# Designing a nanobody against a secreted tick protein

The target is a putative 8.9 kDa secreted protein from Ixodes ticks, possibly just one domain of it.

Target sequence: MPSPVGVLYAAAVVVAFCHISDGSISRVAVPVKNGKCAYDGHLLSHNYALDRQSPCEKVICDTKQRVVYIGLCSPVANPENCEIRTREERYPYCCPQPYCGKP

The site spans strand residues Ile25 to Arg27, Lys58, Ile60 and Tyr69 to Gly71, along with loop residues Asp22 to Ser24, Gln65, Leu72 and Tyr91. The binder is a 119-residue nanobody, numbered sequentially rather than by an antibody scheme.

Starting nanobody: EVQLLESGGGLVQPGGSLRLSCAASGRTISGYLLAWFRQAPGKERELVSEIKRGGSTNYADSVKGRFTISRDNSKNTLYLQMNSLKPEDTAVYYCNALRFRGGLFTSYWGQGTLVTVSS

Computed backbone of the complex, before any changes:
Amino acid sequence: MPSPVGVLYAAAVVVAFCHISDGSISRVAVPVKNGKCAYDGHLLSHNYALDRQSPCEKVICDTKQRVVYIGLCSPVANPENCEIRTREERYPYCCPQPYCGKP
Amino acid sequence: EVQLLESGGGLVQPGGSLRLSCAASGRTISGYLLAWFRQAPGKERELVSEIKRGGSTNYADSVKGRFTISRDNSKNTLYLQMNSLKPEDTAVYYCNALRFRGGLFTSYWGQGTLVTVSS
Repeated sequence: MPSPVGVLYAAAVVVAFCHISDGSISRVAVPVKNGKCAYDGHLLSHNYALDRQSPCEKVICDTKQRVVYIGLCSPVANPENCEIRTREERYPYCCPQPYCGKP
Repeated sequence: EVQLLESGGGLVQPGGSLRLSCAASGRTISGYLLAWFRQAPGKERELVSEIKRGGSTNYADSVKGRFTISRDNSKNTLYLQMNSLKPEDTAVYYCNALRFRGGLFTSYWGQGTLVTVSS
């Protein structure tokens, strides 16, 4: 099982260096029904974290402010121009990731 | 940790103006989604305006054209300019800072400043 370990994977570490830790974020005003946030067909209890696959996002209900907080996948740093792949999984595993297989 | 302190509230006549400030300490606010919320007596809290890291803004329909959100990163301060004030704008106004990092939301709130619009 060959491991593609090398200088190119050090460049992938450089990706983390580029301040991508600031996640994309959204906040949406929502109706609150019977103490639950009504968001995109879901009824969410206060502080319940919903990890979705489609769209790939984390959603948290705040009934006191009548909003949901939506955390999106981080921007993908791809300096080696690798193939971007997604997985059929819930957030965060559905987030796009570079796949830099062996040449 | 971020600490937020609102100021600039007070009593103003209809048609008047006020400028709210939210001074942040502990950390710079440059990486946060910043917002003003308000809560009128007997009513639910509502989002008034927000300003994203990149400078784009959003406003509740009830305040569009009258309120302007801005930030001054050099002073670590968020502002809300409120013009053409109406009695319906009477509320406690709260500053909020929100970040999503490493799969976690972090939210900080100020204590609030009272705005009363009355003759």

All structures and mutation effects here come from computer prediction, not from measurement. Each step mutates the parent, the best design so far, and is compared with it.

## Leu33Trp and Ala35Gln

Problem: What happens when CDR1 takes Leu33Trp and Ala35Gln together?

Solution: The pair is predicted to be severely damaging and is discarded. In the parent, Leu33 rests against the target's Ile25 and Arg27, while Ala35 grazes Arg27. The variant has no reliable binding pose. Two larger side chains may crowd this strand, but their effects cannot be separated.

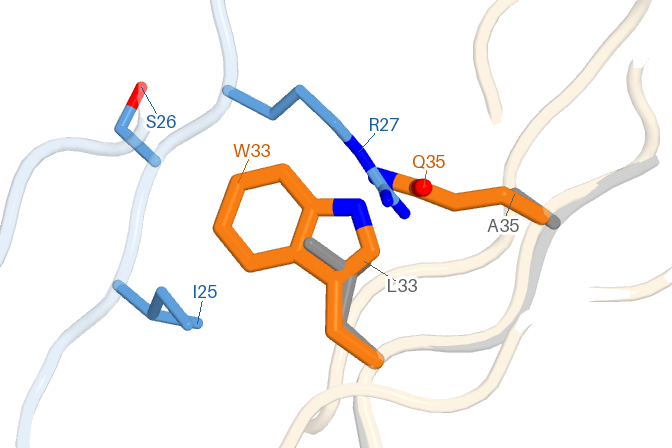
Leu33Trp and Ala35Gln overlaid on the parent's pose near target Ile25, Ser26 and Arg27, with old side chains gray, new ones orange and target residues blue. Dashes in these pictures mark polar contacts in a single prediction; the discussion ignores those that don't recur across predictions.

## Phe100Glu

Problem: How does Phe100Glu in CDR3 fare?

Solution: It is expected to reduce affinity sharply, so Phe100 stays. The phenylalanine nestles against the target's Gly23, Ile25, Lys58, Gly71 and Tyr91, and forms a backbone-to-backbone hydrogen bond with Gly23. Glutamate yields no dependable pose, probably because a charged group is a poor substitute for that closely fitted ring.

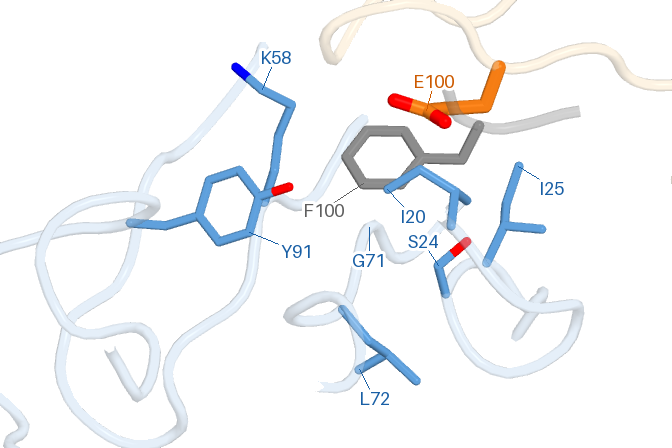
Phe100Glu with target residues including Ile25, Lys58, Gly71 and Tyr91.

## Leu34Phe

Problem: What does Leu34Phe do in CDR1?

Solution: It is predicted to be tolerated, without benefit, and the parent stands. Either side chain only brushes the target's Arg27. Elsewhere, binder Leu47 picks up target Val67 and binder Leu98 picks up Arg27, to no evident advantage.

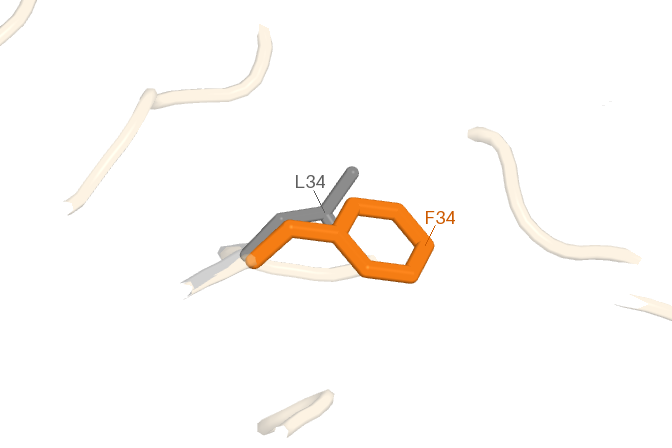
Leu34Phe, with the parent overlaid on the new pose and no target residue near enough to draw.

## Arg53Ser

Problem: What follows from Arg53Ser in CDR2?

Solution: Predicted affinity is essentially unchanged, and Arg53 is retained. Arginine lies against the target's Asp22 and forms a salt bridge with it, whereas serine makes no lasting contact. That bridge seems to contribute little, as is common for charge pairs that compete with water.

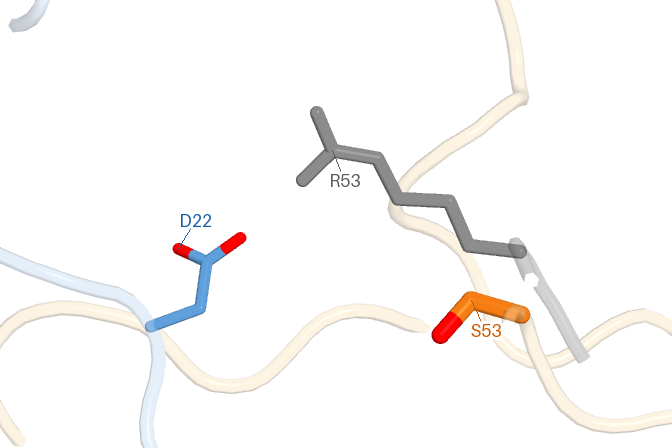
Arg53Ser beside target Asp22.

## Lys52Tyr

Problem: How does the complex respond to Lys52Tyr in CDR2?

Solution: The mutation is predicted to stabilize it, and the variant becomes the parent. Lysine has no consistent partner, while tyrosine settles against the target's Ser26. A neutral ring plausibly covers this strand better, and it removes a positive charge near target Arg27.

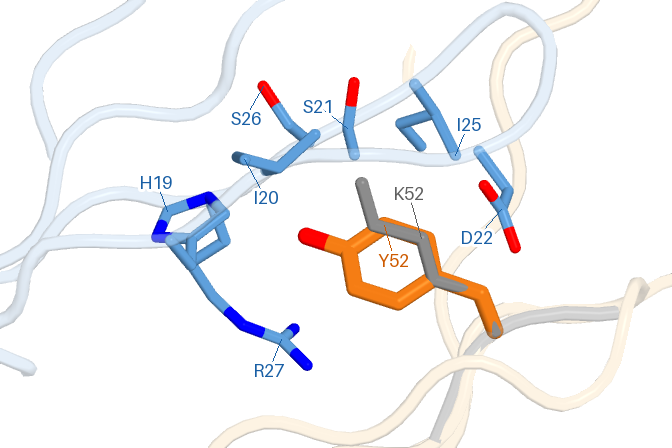
Lys52Tyr, with the parent overlaid on the new pose, near target residues including Ile25, Ser26 and Arg27.

## Gly103Asp

Problem: What is the effect of Gly103Asp in CDR3?

Solution: It brings a large predicted loss and is dropped. Glycine only skims the target's Lys58 and Tyr91, yet aspartate leaves no convincing pose. The loop may need a backbone shape that glycine adopts easily, or may lack room for a charged side chain.

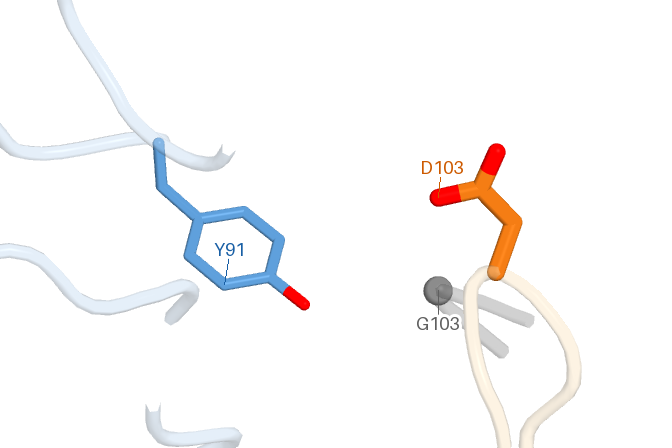
Gly103Asp overlaid on the parent's pose near target Tyr91.

## Ser107Phe

Problem: What comes of Ser107Phe in CDR3?

Solution: It is expected to enhance affinity and is carried forward. Serine has no steady hold on the target, but phenylalanine meets its Tyr69, likely burying more nonpolar surface between the rings. Binder Arg99 also gains a salt bridge to target Asp22.

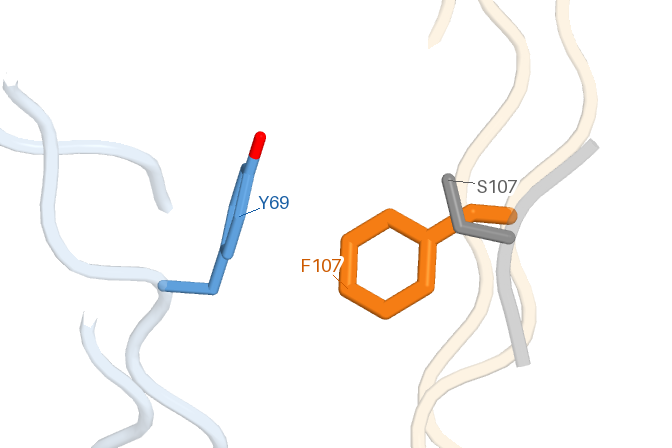
Ser107Phe beside target Tyr69.

## Glu50Asp and Tyr52His

Problem: How do Glu50Asp and Tyr52His fare together in CDR2?

Solution: They are predicted to destabilize the complex, and neither is kept. Aspartate preserves glutamate's salt bridge to the target's Arg27. Histidine still touches target Ser26 and adds a hydrogen bond to the Ile25 backbone, while binder Glu44 gains contact with target Arg66. These contacts do not explain the loss, which could come from either mutation.

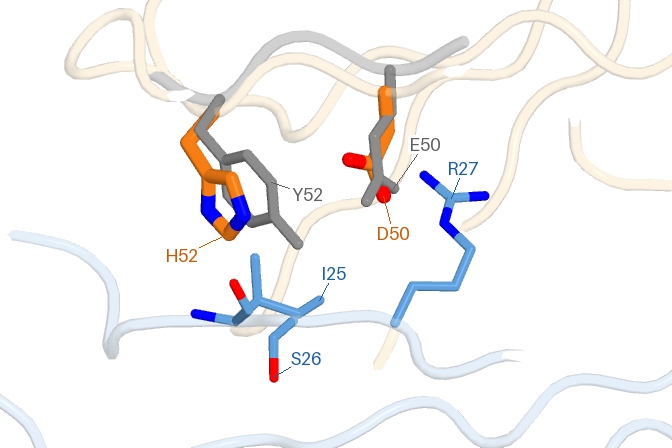
Glu50Asp and Tyr52His near target Ile25, Ser26 and Arg27.

## Tyr52Arg

Problem: What does Tyr52Arg do at this CDR2 position?

Solution: A loss is predicted, so tyrosine remains. Arginine keeps the contact with the target's Ser26 and hydrogen-bonds to the Ile25 backbone. Like the earlier lysine, however, it puts positive charge near target Arg27, which may outweigh the added bond.

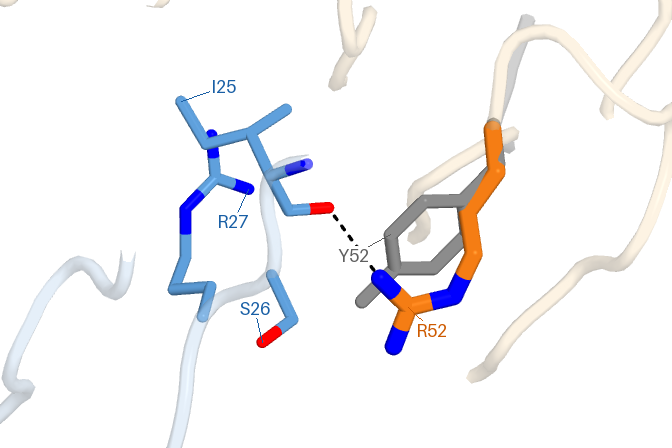
Tyr52Arg near target Ile25, Ser26 and Arg27.

## Gly31Thr and Gly54Asp

Problem: What results from Gly31Thr in CDR1 with Gly54Asp in CDR2?

Solution: The pair is predicted to be advantageous, and both enter the parent. Where glycine hardly reaches the target's Asp22, threonine sits against it and forms a hydrogen bond, as suits a hydroxyl beside a carboxylate. Position 54 has no persistent target contact before or after. Threonine offers the visible explanation, but neither mutation is tested alone.

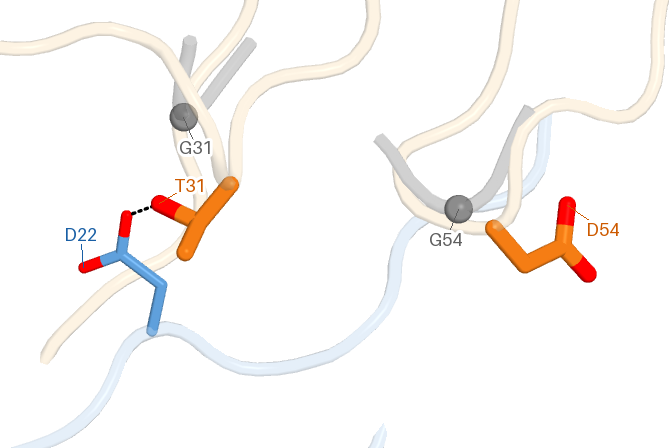
Gly31Thr and Gly54Asp with target Asp22.

## Leu33Tyr

Problem: How does Leu33Tyr alone affect the design in CDR1?

Solution: It is predicted to destabilize the complex severely and is rejected. Leucine fits against the target's Ile25 and Arg27, whereas tyrosine gives no trustworthy pose. Together with the earlier tryptophan variant, this suggests there is too little room for an aromatic ring.

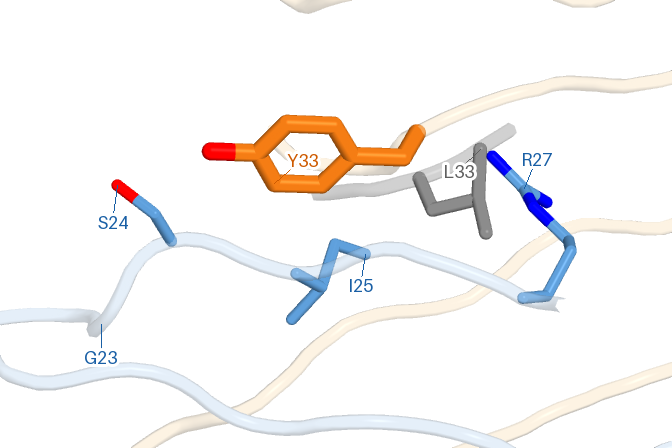
Leu33Tyr near target Gly23, Ser24, Ile25 and Arg27.

## Arg53Ser and Arg99Tyr

Problem: What happens when Arg53Ser in CDR2 accompanies Arg99Tyr in CDR3?

Solution: The combination is expected to reduce affinity, and the parent stands. Arg53 now hydrogen-bonds to the backbone of the target's Asp22, and Arg99 forms a salt bridge with that residue. Serine loses contact, and tyrosine only grazes Asp22 and Ile25. Arg53Ser was neutral earlier, but in a different parent, so tyrosine cannot take all the blame.

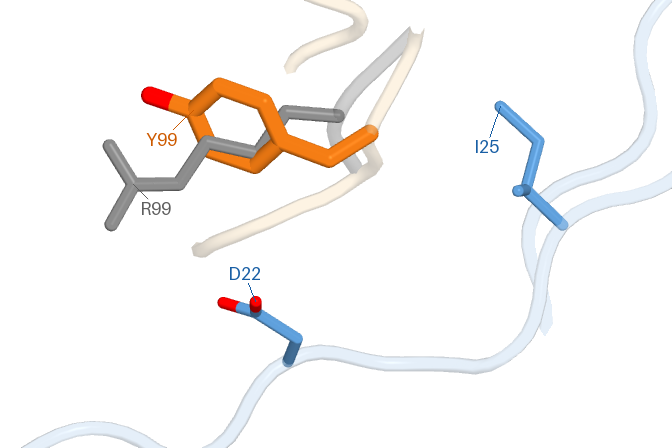
Arg99Tyr near target Asp22 and Ile25.

## Arg99Val

Problem: How does Arg99Val in CDR3 compare with the parent?

Solution: It gives a predicted gain and becomes the new parent. Valine trades the salt bridge for simple contact with the target's Asp22. Binder Leu33 also loses touch with target Ile25, and binder Phe37 with Arg27. The contacts do not account for the gain, though a compact, branched side chain might steady the loop.

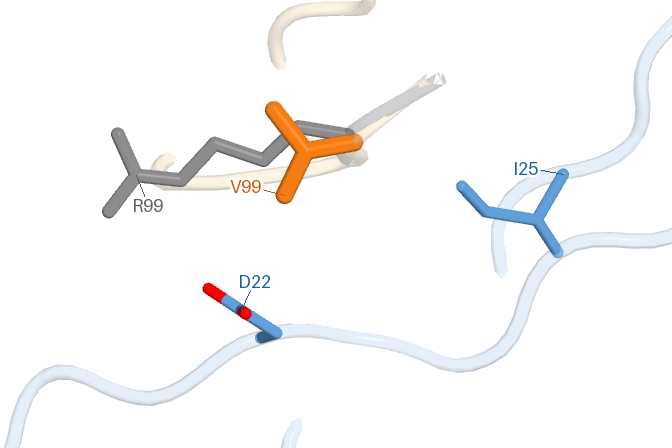
Arg99Val near target Asp22 and Ile25.

## Tyr52Lys and Phe100Trp

Problem: What do Tyr52Lys in CDR2 and Phe100Trp in CDR3 do together?

Solution: A steep loss is predicted, and both are set aside. In this parent, Tyr52 lies on the target's Ser26 and hydrogen-bonds to the Arg27 backbone, while Phe100 holds its place among Gly23, Ile25, Lys58, Gly71 and Tyr91. No credible pose survives. Lysine undoes an earlier predicted gain and tryptophan adds bulk, so both may contribute.

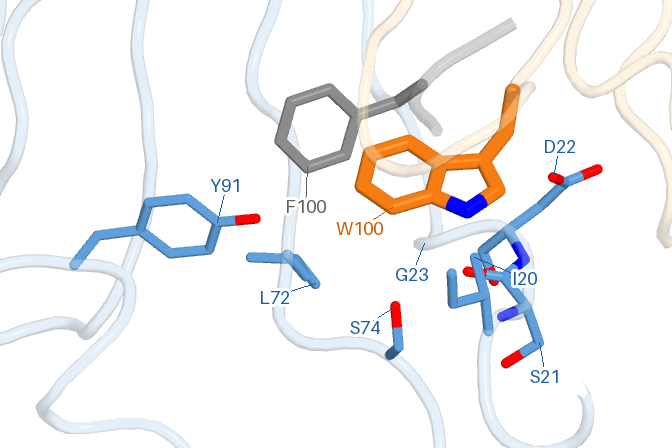
Phe100Trp overlaid on the parent's pose near target residues including Gly23, Leu72 and Tyr91.

## Phe100Trp

Problem: How does Phe100Trp in CDR3 fare by itself?

Solution: It is predicted to be highly damaging, so phenylalanine stays. Tryptophan keeps phenylalanine's contacts and adds a hydrogen bond to the backbone of the target's Leu72. Binder Leu33 and Phe105 also gain contact with target Ile25. Nothing here explains the loss, although the larger ring may strain the fit.

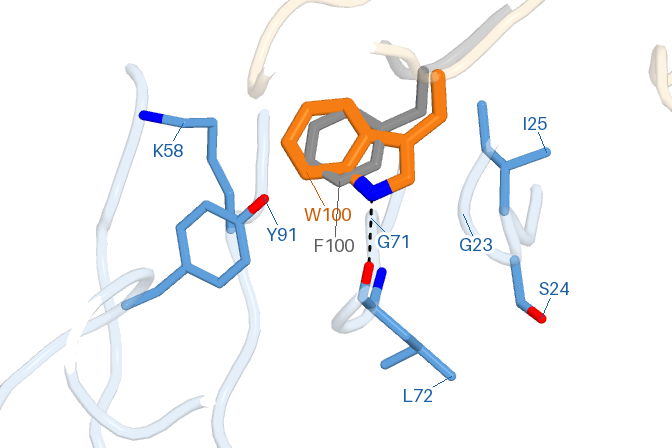
Phe100Trp among target residues including Gly23, Ile25, Lys58, Leu72 and Tyr91.

## Phe107Leu

Problem: What follows from Phe107Leu in CDR3?

Solution: It is expected to reduce affinity and is not adopted. Phenylalanine leans on the target's Tyr69, while leucine scarcely reaches Tyr69 or Asp62. Binder Phe37 and Asn96 gain contacts with target Arg27, but Leu47 loses its own, and binder Arg45 loses a hydrogen bond to target Gln65. With serine also less favorable, the aromatic ring appears to matter.

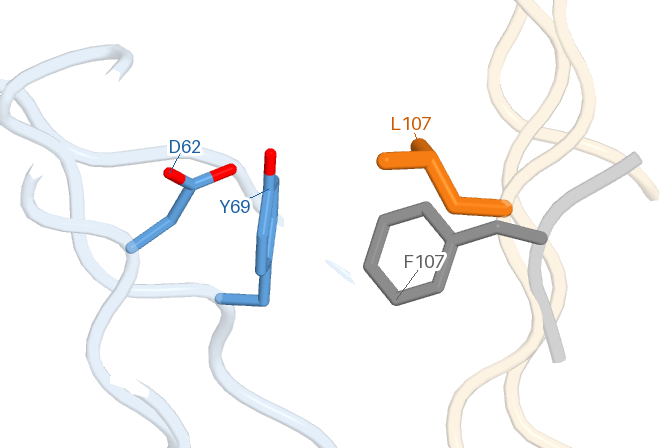
Phe107Leu near target Asp62 and Tyr69.

## The resulting design

The best design carries Gly31Thr, Lys52Tyr, Gly54Asp, Arg99Val and Ser107Phe. Its interface is modelled with confidence, and it shows a large predicted gain over the start.

Final nanobody: EVQLLESGGGLVQPGGSLRLSCAASGRTISTYLLAWFRQAPGKERELVSEIYRDGSTNYADSVKGRFTISRDNSKNTLYLQMNSLKPEDTAVYYCNALVFRGGLFTFYWGQGTLVTVSS

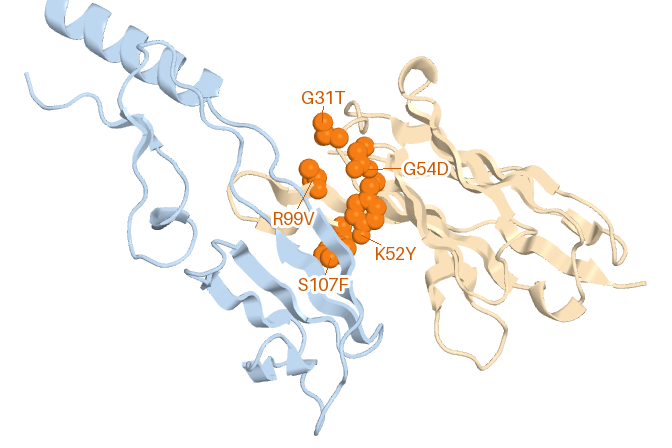
The whole final complex, with the target pale blue, the binder pale orange and the side chains that differ from the start as orange spheres.

## What this target wants from a binder

The predictions favor a nonpolar CDR3 face. Binder Phe100 fits among target Gly23, Ile25, Lys58, Gly71 and Tyr91, and Phe107 adds a ring against Tyr69. Binder Leu98 and Phe105, neither of them varied, cover Ile25 and the Ile60 region respectively, and both touch Tyr69.

Along target Ser26 and Arg27, the predictions favor leucine at binder position 33 and tyrosine at 52, with Glu50 supplying a salt bridge to Arg27. Around target Asp22, the favored design combines the hydroxyl of Thr31, a compact Val99 and a salt bridge from Arg101, though only the valine's benefit is isolated.

They disfavor aromatic bulk at binder position 33, positive charge at 52, glutamate or tryptophan at 100, aspartate in place of Gly103, and serine or leucine at 107. Extra hydrogen bonds and salt bridges do not reliably bring a predicted gain, which suggests that side-chain fit matters more at this site.